Side-chain replacements in a minibinder against a fungal Ecp2-domain protein

The site poses a problem of mixed chemistry. Several arginines, which are positively charged and costly to bury without partners, lie among nonpolar side chains and exposed stretches of backbone, so a binder must accommodate all of these on one face. The target is an Ecp2 effector domain-containing protein from Pezizomycotina, and the binder has 92 residues. All structures and binding changes described here are computational predictions rather than observations.

Target sequence: MLVNTVLAAVLLAATGAHARVMPFHHPNVAVPQQHFEVLNMRQASRINPRAVSDVKCTDANVRIVFHDQNVAELAICGGIAGSVTKCEGSPSSTTGQSGSAKFSLTPVEEGATINISKGRWEECVRAARGVCPTGSMTGVCSGGASRGDVAFTLANP

Starting binder: MSKKEKVKKYLKKIKKTDDVLESIFYLQDIYPLIVKAEPEEKEELLKEVYKFKKKNKKKIKQMPPDNLLNLADQLQPSPKLRKKMYDFIKEN

Computed backbone of the complex, before any changes:
Amino acid sequence: MLVNTVLAAVLLAATGAHARVMPFHHPNVAVPQQHFEVLNMRQASRINPRAVSDVKCTDANVRIVFHDQNVAELAICGGIAGSVTKCEGSPSSTTGQSGSAKFSLTPVEEGATINISKGRWEECVRAARGVCPTGSMTGVCSGGASRGDVAFTLANP
Amino acid sequence: MSKKEKVKKYLKKIKKTDDVLESIFYLQDIYPLIVKAEPEEKEELLKEVYKFKKKNKKKIKQMPPDNLLNLADQLQPSPKLRKKMYDFIKEN
Repeated sequence: MLVNTVLAAVLLAATGAHARVMPFHHPNVAVPQQHFEVLNMRQASRINPRAVSDVKCTDANVRIVFHDQNVAELAICGGIAGSVTKCEGSPSSTTGQSGSAKFSLTPVEEGATINISKGRWEECVRAARGVCPTGSMTGVCSGGASRGDVAFTLANP
Repeated sequence: MSKKEKVKKYLKKIKKTDDVLESIFYLQDIYPLIVKAEPEEKEELLKEVYKFKKKNKKKIKQMPPDNLLNLADQLQPSPKLRKKMYDFIKEN
């Protein structure tokens, strides 16, 4: 049993969700505190439509739980949550997945690597969801590579 | 069927079902309807969803709060309504 997962739910109760493990695609998994990180970033700013380009709604009917998407978003590059604020290690590609959501990122320019910051990545995903409210999609984040932009896909795993 | 009627139908399905995942997906199916609505209709549809959330807090608390924030962003509500939606999510 993940006892710290229950403690995370208790810490969330200090913000108004007292003593309740929130059910989602895996009903007995408590929500770690970092899952609210996306919530806080979105509250702090408005959507920037220029953060993404070439958004295509691949299949609006594919079932992707938004919570899974938020977790998968922070799971790229081996995790960019909390104190880890950008993709490290200069990978030539990366994925992040949780439940019904899988992100796959590749630089647009051949030979480039990914160094996307958490803020830039969130701004991009958020803007893309303004175009494709649900389902699977693709898009191009403005910047985030050693040279140029980063292409991404969001689909089921 | 009008967008308002479709939204109310999905909300009724949320109220009736015991399956949390079904409730989540019914709520997520509402988003495209509201996003594509005319500005006046969009605000009215958002108020319907907000009223439902306030009246059915037990059902809403079964959902991950960060799942609900997409409604606040994707639907581009007025600043006043946006604040109410975020305050509600953080309080529940």

Replacements always refer to the binder. Each variant is built on and compared with the current lead, initially the starting binder.

The first variant combines D73W and K90Y. In helix 5, Asp73 forms salt bridges with target Arg42 and Arg126, while Lys90 in helix 6 hydrogen-bonds to target Asn40. The variant is predicted to engage the target less strongly than the current lead. No reliable pose emerges. Tryptophan cannot balance the arginines' charge, a likely cost, although K90Y may contribute.

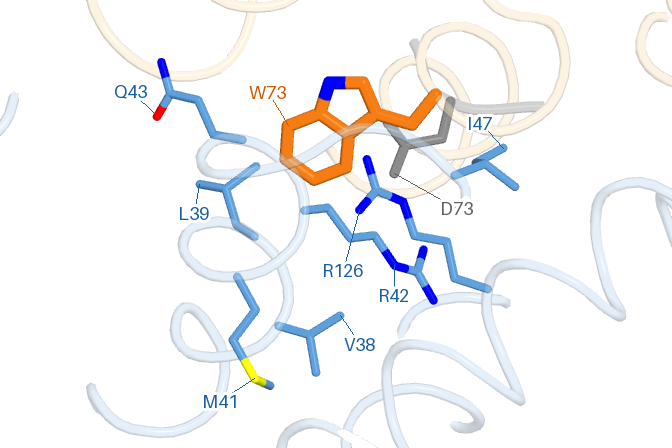
D73W near target Arg42 and Arg126, overlaid on the earlier pose, with the old side chain gray, the new one orange and target residues blue. Only one of the repeated predictions is pictured each time, with dashes for its possible hydrogen bonds; the text counts only contacts that most of the models share.

Next come Q28M, Q62E and P65D. Gln28 in helix 2 hydrogen-bonds to the backbone of target Ile64 and Phe66, Pro65 in helix 5 rests against target Phe36, and Gln62 has no steady contact. In the model, this binder plausibly binds far worse, and its placement is uncertain. Methionine lacks glutamine's amide, and aspartate may put charge against an aromatic ring.

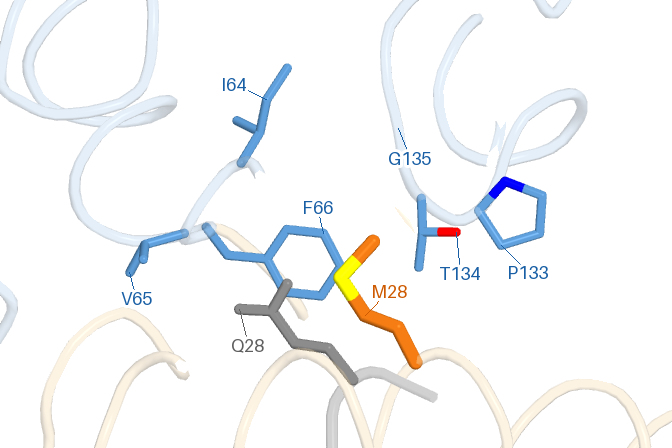
Q28M near target Ile64, Val65 and Phe66, overlaid on the earlier pose.

Another variant carries D66T, Y86R and K90T. Asp66 in helix 5 hydrogen-bonds to target His67 and Asn70, Tyr86 in helix 6 lies against target Leu39, Arg42 and Gln43, and Lys90 reaches target Asn40. Grafting these onto the current lead greatly loosens its predicted grip. New contacts cannot be assigned, but lost hydrogen bonds and added positive charge beside target Arg42 are possible causes.

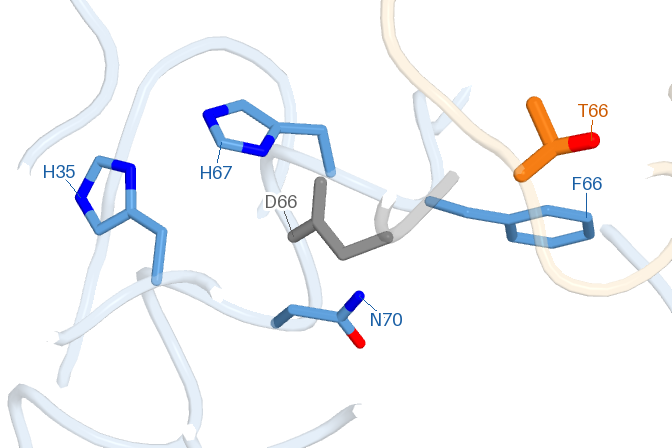
D66T near target His67 and Asn70, overlaid on the earlier pose.

Q62E returns with N67H and Q74D, both in helix 5. Asn67 hydrogen-bonds to the backbone of target Phe66 and His67, and Gln74 to that of target Arg129. This sequence is computed to bind far more loosely, without a dependable pose. A rigid imidazole or a shortened side chain may miss these backbone groups.

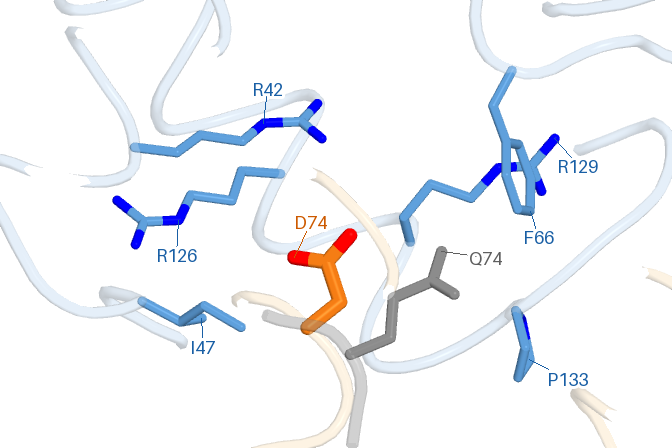
Q74D near target Arg126 and Arg129, overlaid on the earlier pose.

Y31F, P64E and D66K alter Tyr31 in helix 2, which touches target Phe66, the loop residue Pro64, which touches target His67, and the hydrogen-bonding Asp66. The variant is expected to engage the target far less strongly, and its orientation is unresolved. Lysine cannot accept hydrogen bonds as aspartate does, and losing proline may loosen the loop.

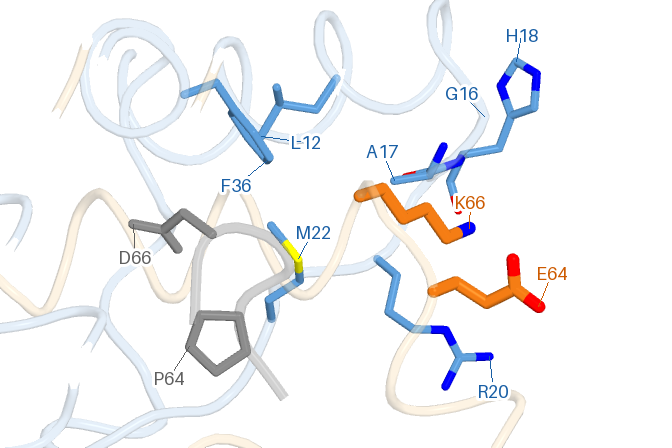
D66K and P64E with target residues including His18, Arg20 and Phe36, overlaid on the earlier pose.

F25V and Q74I replace Phe25 in helix 2, which lies across target Arg63 and Val65, and Gln74, the partner of target Arg129. With both in place, predicted binding is far worse. No trustworthy arrangement is found. Valine presumably covers less surface than the ring, and isoleucine offers no side-chain hydrogen bond.

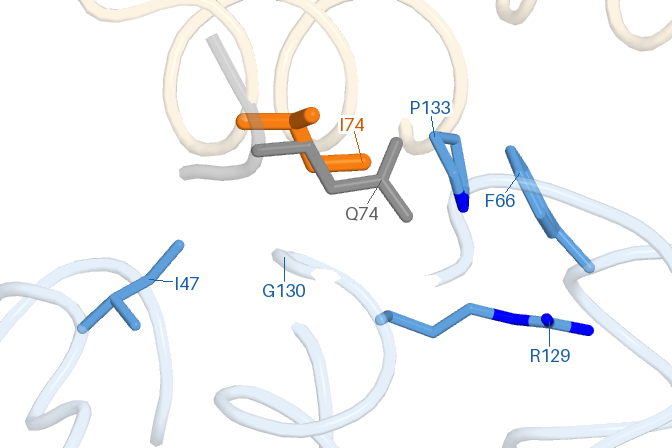
Q74I near target Arg129, Gly130 and Pro133.

L33I and N67E change Leu33 in helix 2, which has no steady contact, and Asn67, which meets the backbone of target Phe66 and His67. Adding them greatly improves the modelled grip, and this variant becomes the current lead. The pose shifts. Glu67 keeps those hydrogen bonds and also packs against target Val65, and binder Asp66 reaches target Leu39. Binder Gln28 loses its bond to target Phe66, binder Asn70 its bond to target Arg42, and binder Pro32 its contact with target Thr134. Glutamate's length and charge may suit backbone NH groups on a positive surface, but its effect is not separated from that of L33I.

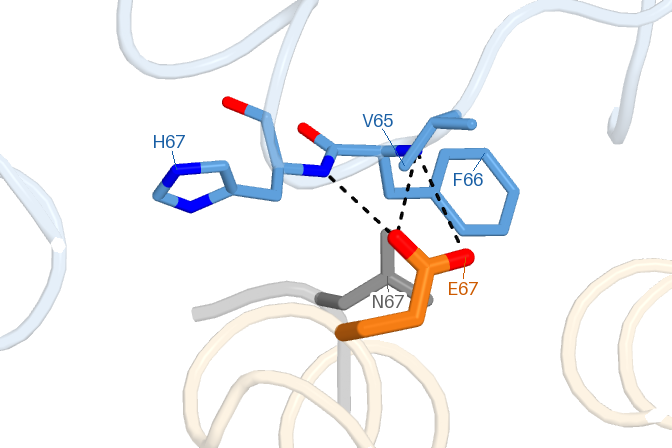
N67E beside target Val65, Phe66 and His67.

V20F and F25K both fall in helix 2, where Val20 has no lasting contact and Phe25 covers target Arg63 and Val65. The resulting sequence is predicted to bind far more loosely and has no well-defined pose. Lysine probably sacrifices ring packing while bringing like charge toward the arginine.

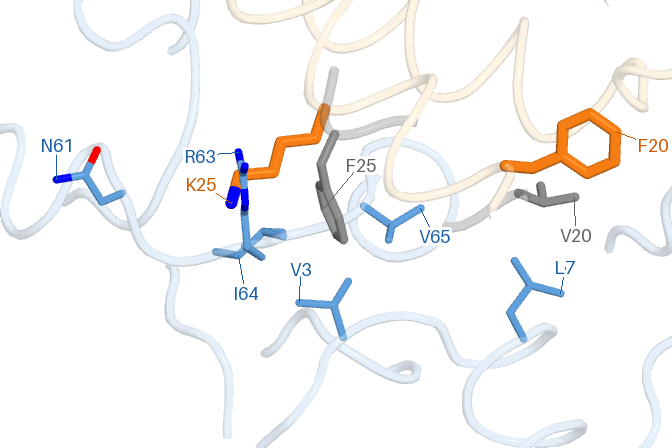
F25K and V20F with target Arg63, Ile64 and Val65, overlaid on the earlier pose.

Q76R and R82K follow. The loop residue Gln76 grazes target Ile47, while Arg82 in helix 6 hydrogen-bonds to the backbone of target Arg42 and Gln43, close to the like charge of target Arg126. Computed engagement is weaker than the current lead's. In a shifted pose, Arg76 still only grazes the isoleucine and binder Tyr86 gains contact with target Leu39. Lys82 retains the repulsion but loses the hydrogen bonds, suggesting that arginine's guanidinium group matters here.

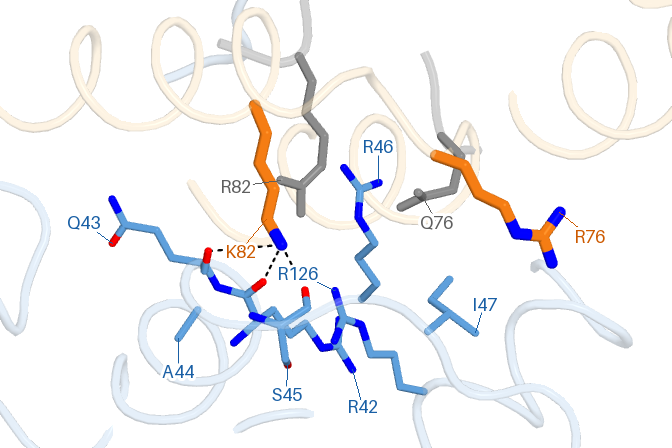
R82K and Q76R near target Arg42, Gln43, Ile47 and Arg126, with the old binder overlaid on the new pose.

Q74D, Q76R and Y86L are then combined. Gln74 now bonds to the backbone of target Arg129 and Pro133, Gln76 brushes target Ile47, and Tyr86 rests on target Gln43. The model suggests far worse binding and gives no credible placement. Despite its complementary charge, aspartate cannot donate hydrogen bonds to backbone carbonyls, which may outweigh any attraction.

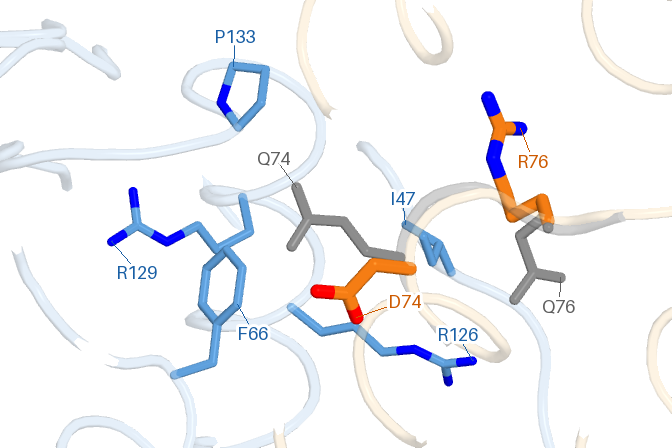
Q74D and Q76R near target Ile47, Arg129 and Pro133, overlaid on the earlier pose.

P32A, K53F and K83E lie in helices 2, 3 and 6, at positions without steady target contact. Together they improve the predicted grip, and the variant becomes the current lead. None of the new side chains holds a contact either, but the pose shifts. Binder Leu69 and Asn70 now engage target Arg42, and binder Gln74 gains a backbone bond to target Arg126 while losing that to Pro133. The effect appears indirect, perhaps through removing a proline from a helix or lowering the binder's positive charge.

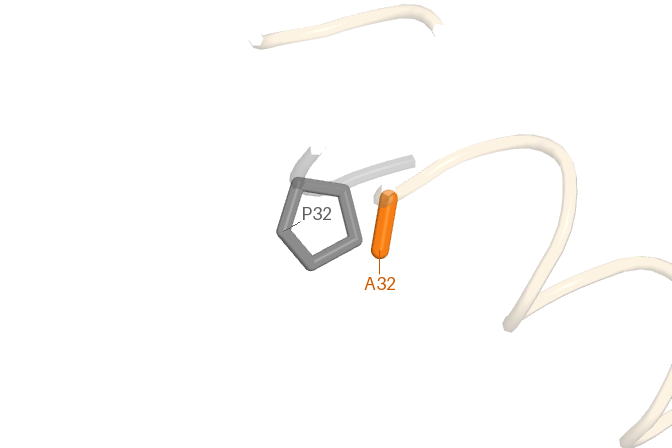
P32A, with no target residue close enough to be drawn.

I24F and E67V replace Ile24 in helix 2, which skims target Val65, and Glu67, which packs there and bonds to the backbone of target Phe66 and His67. This sequence is expected to bind far more loosely. Phe24 packs against target Val65 and His67, and binder Gln28 regains its bond to target Phe66, but Val67 merely touches the histidine. Binder Asp66 loses its packing on target His67, and binder Asp73 its salt bridge to target Arg42. Extra nonpolar contact apparently cannot repay the lost polar bonds.

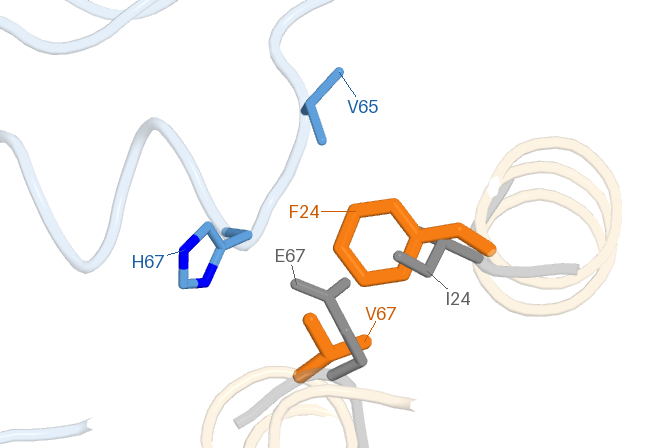
E67V and I24F near target Val65 and His67, with the old binder overlaid on the new pose.

F25W and P65A alter Phe25, on target Arg63 and Val65, and Pro65, now against target His35. The variant engages the target far less strongly in the prediction. It adopts a different pose, with Trp25 against target Arg46 through Pro49 and Ala65 without a steady partner. The larger ring may not fit the original site, though losing proline could also matter.

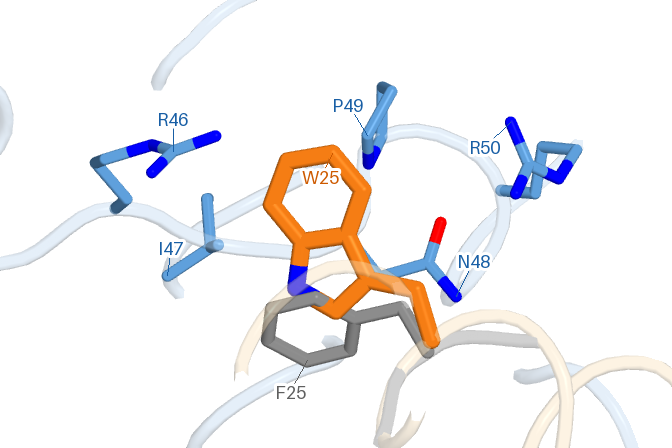
F25W near target Arg46, Ile47, Asn48 and Pro49, with the old binder overlaid on the new pose.

Q74K, Y86R and K90R are tested together. Gln74 bonds to the backbone of target Arg126 and Gly130, Tyr86 touches target Gln43, and Lys90 bonds to target Asn40 and Gln43. Modelled binding is far worse, and the position of the binder is unclear. Added positive charge facing the target's arginines is a likely penalty.

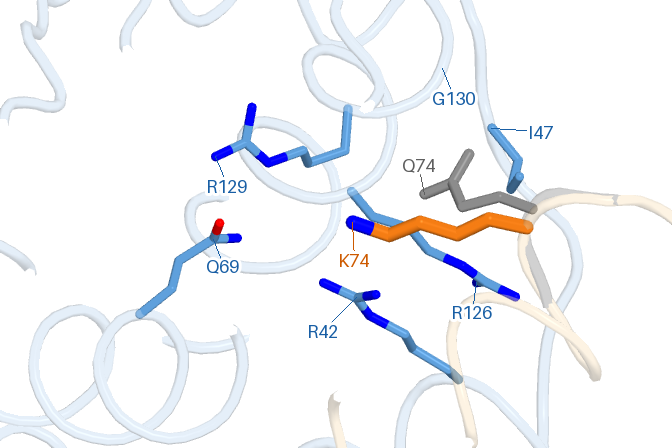
Q74K near target Arg126, Arg129 and Gly130, overlaid on the earlier pose.

P65S and L69A affect helix 5, where Pro65 meets target His35 and Leu69 packs against target Leu39 and Arg42. Introducing them loosens the predicted grip. Both new side chains only brush the target leucine. Binder Asp73 loses its salt bridge to target Arg42, and binder Gln74 its bond to target Arg126, so this nonpolar packing may support the neighboring polar contacts.

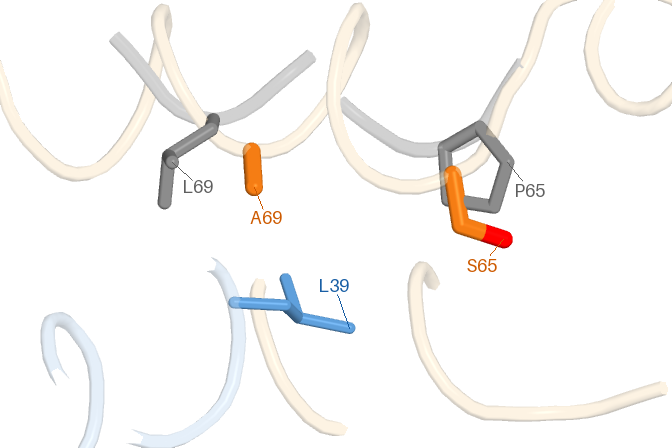
L69A and P65S near target Leu39, with the old binder overlaid on the new pose.

Q74D, Q76R and Y86L recur on the newer lead, where the original residues respectively meet the backbone of target Arg126 and Gly130, graze target Ile47 and touch target Gln43. The sequence is computed to bind far more loosely, again with no settled pose. The intervening changes evidently do not compensate for these replacements.

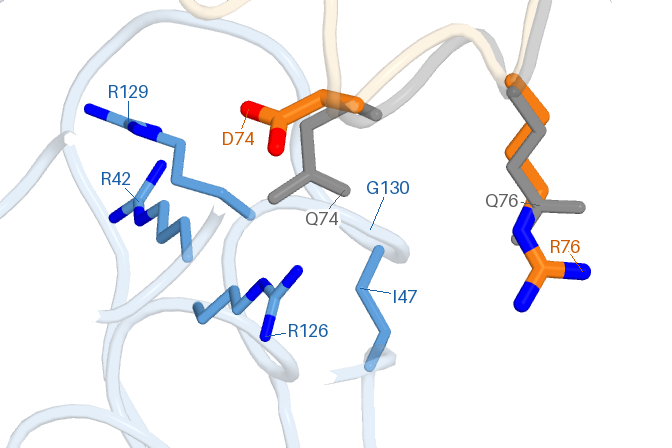
Q74D and Q76R near target Ile47, Arg126 and Gly130, overlaid on the earlier pose.

L21I, F25K and Q28I all lie in helix 2. Leu21 skims target Val65, Phe25 covers target Arg63 and Val65, and Gln28 bonds to the backbone of target Ile64 while touching Phe66 and Thr134. Predicted engagement is far weaker, and no convincing pose results. Losing both the ring and the amide probably undermines this helix's hold.

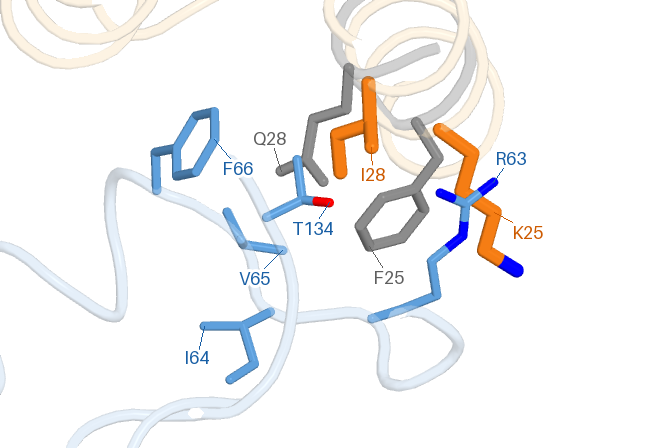
Q28I and F25K near target Arg63, Ile64 and Phe66, overlaid on the earlier pose.

The best design carries P32A, L33I, K53F, N67E and K83E. It is predicted to bind far better than the starting binder, with a confidently modelled interface.

Final binder: MSKKEKVKKYLKKIKKTDDVLESIFYLQDIYAIIVKAEPEEKEELLKEVYKFFKKNKKKIKQMPPDELLNLADQLQPSPKLREKMYDFIKEN

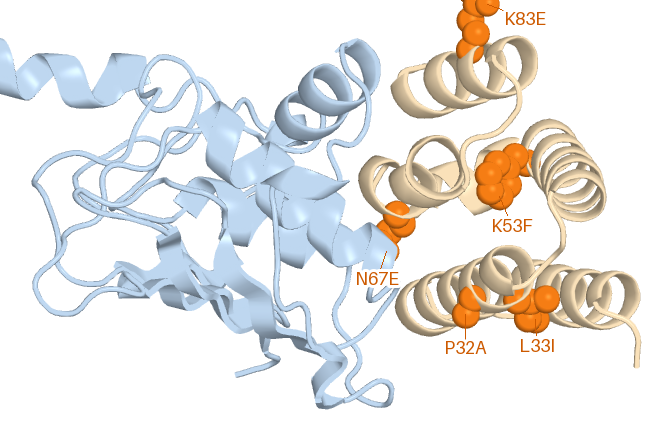
The final complex, with the target pale blue, the binder pale orange and side chains that differ from the start as orange spheres.

Because every variant changes several residues, preferences at single positions remain inferences. The predictions favor hydrogen bonds to the target's exposed backbone, supplied by binder Gln28, Glu67, Gln74 and Arg82. They favor retaining the acidic Asp73 against target Arg42 and Arg126, and Asp66 against target His67 and Asn70. Binder Asp29 also pairs with target Arg63, although it is never varied. Packing comes from a phenylalanine at binder position 25, proline at 65, leucine at 69 and tyrosines at 31 and 86, while Lys90 supplies hydrogen bonds to target Asn40 and Gln43.

The predictions disfavor nonpolar substitutes for the backbone-binding residues, either a smaller or a larger side chain at position 25, smaller residues at 65 and 69, and added positive charge facing the arginines. Opposite charge alone appears insufficient, since every variant with Asp74 fares poorly in the model. This target seems to favor acidic and amide side chains of the right reach, supported by closely fitted nonpolar ones.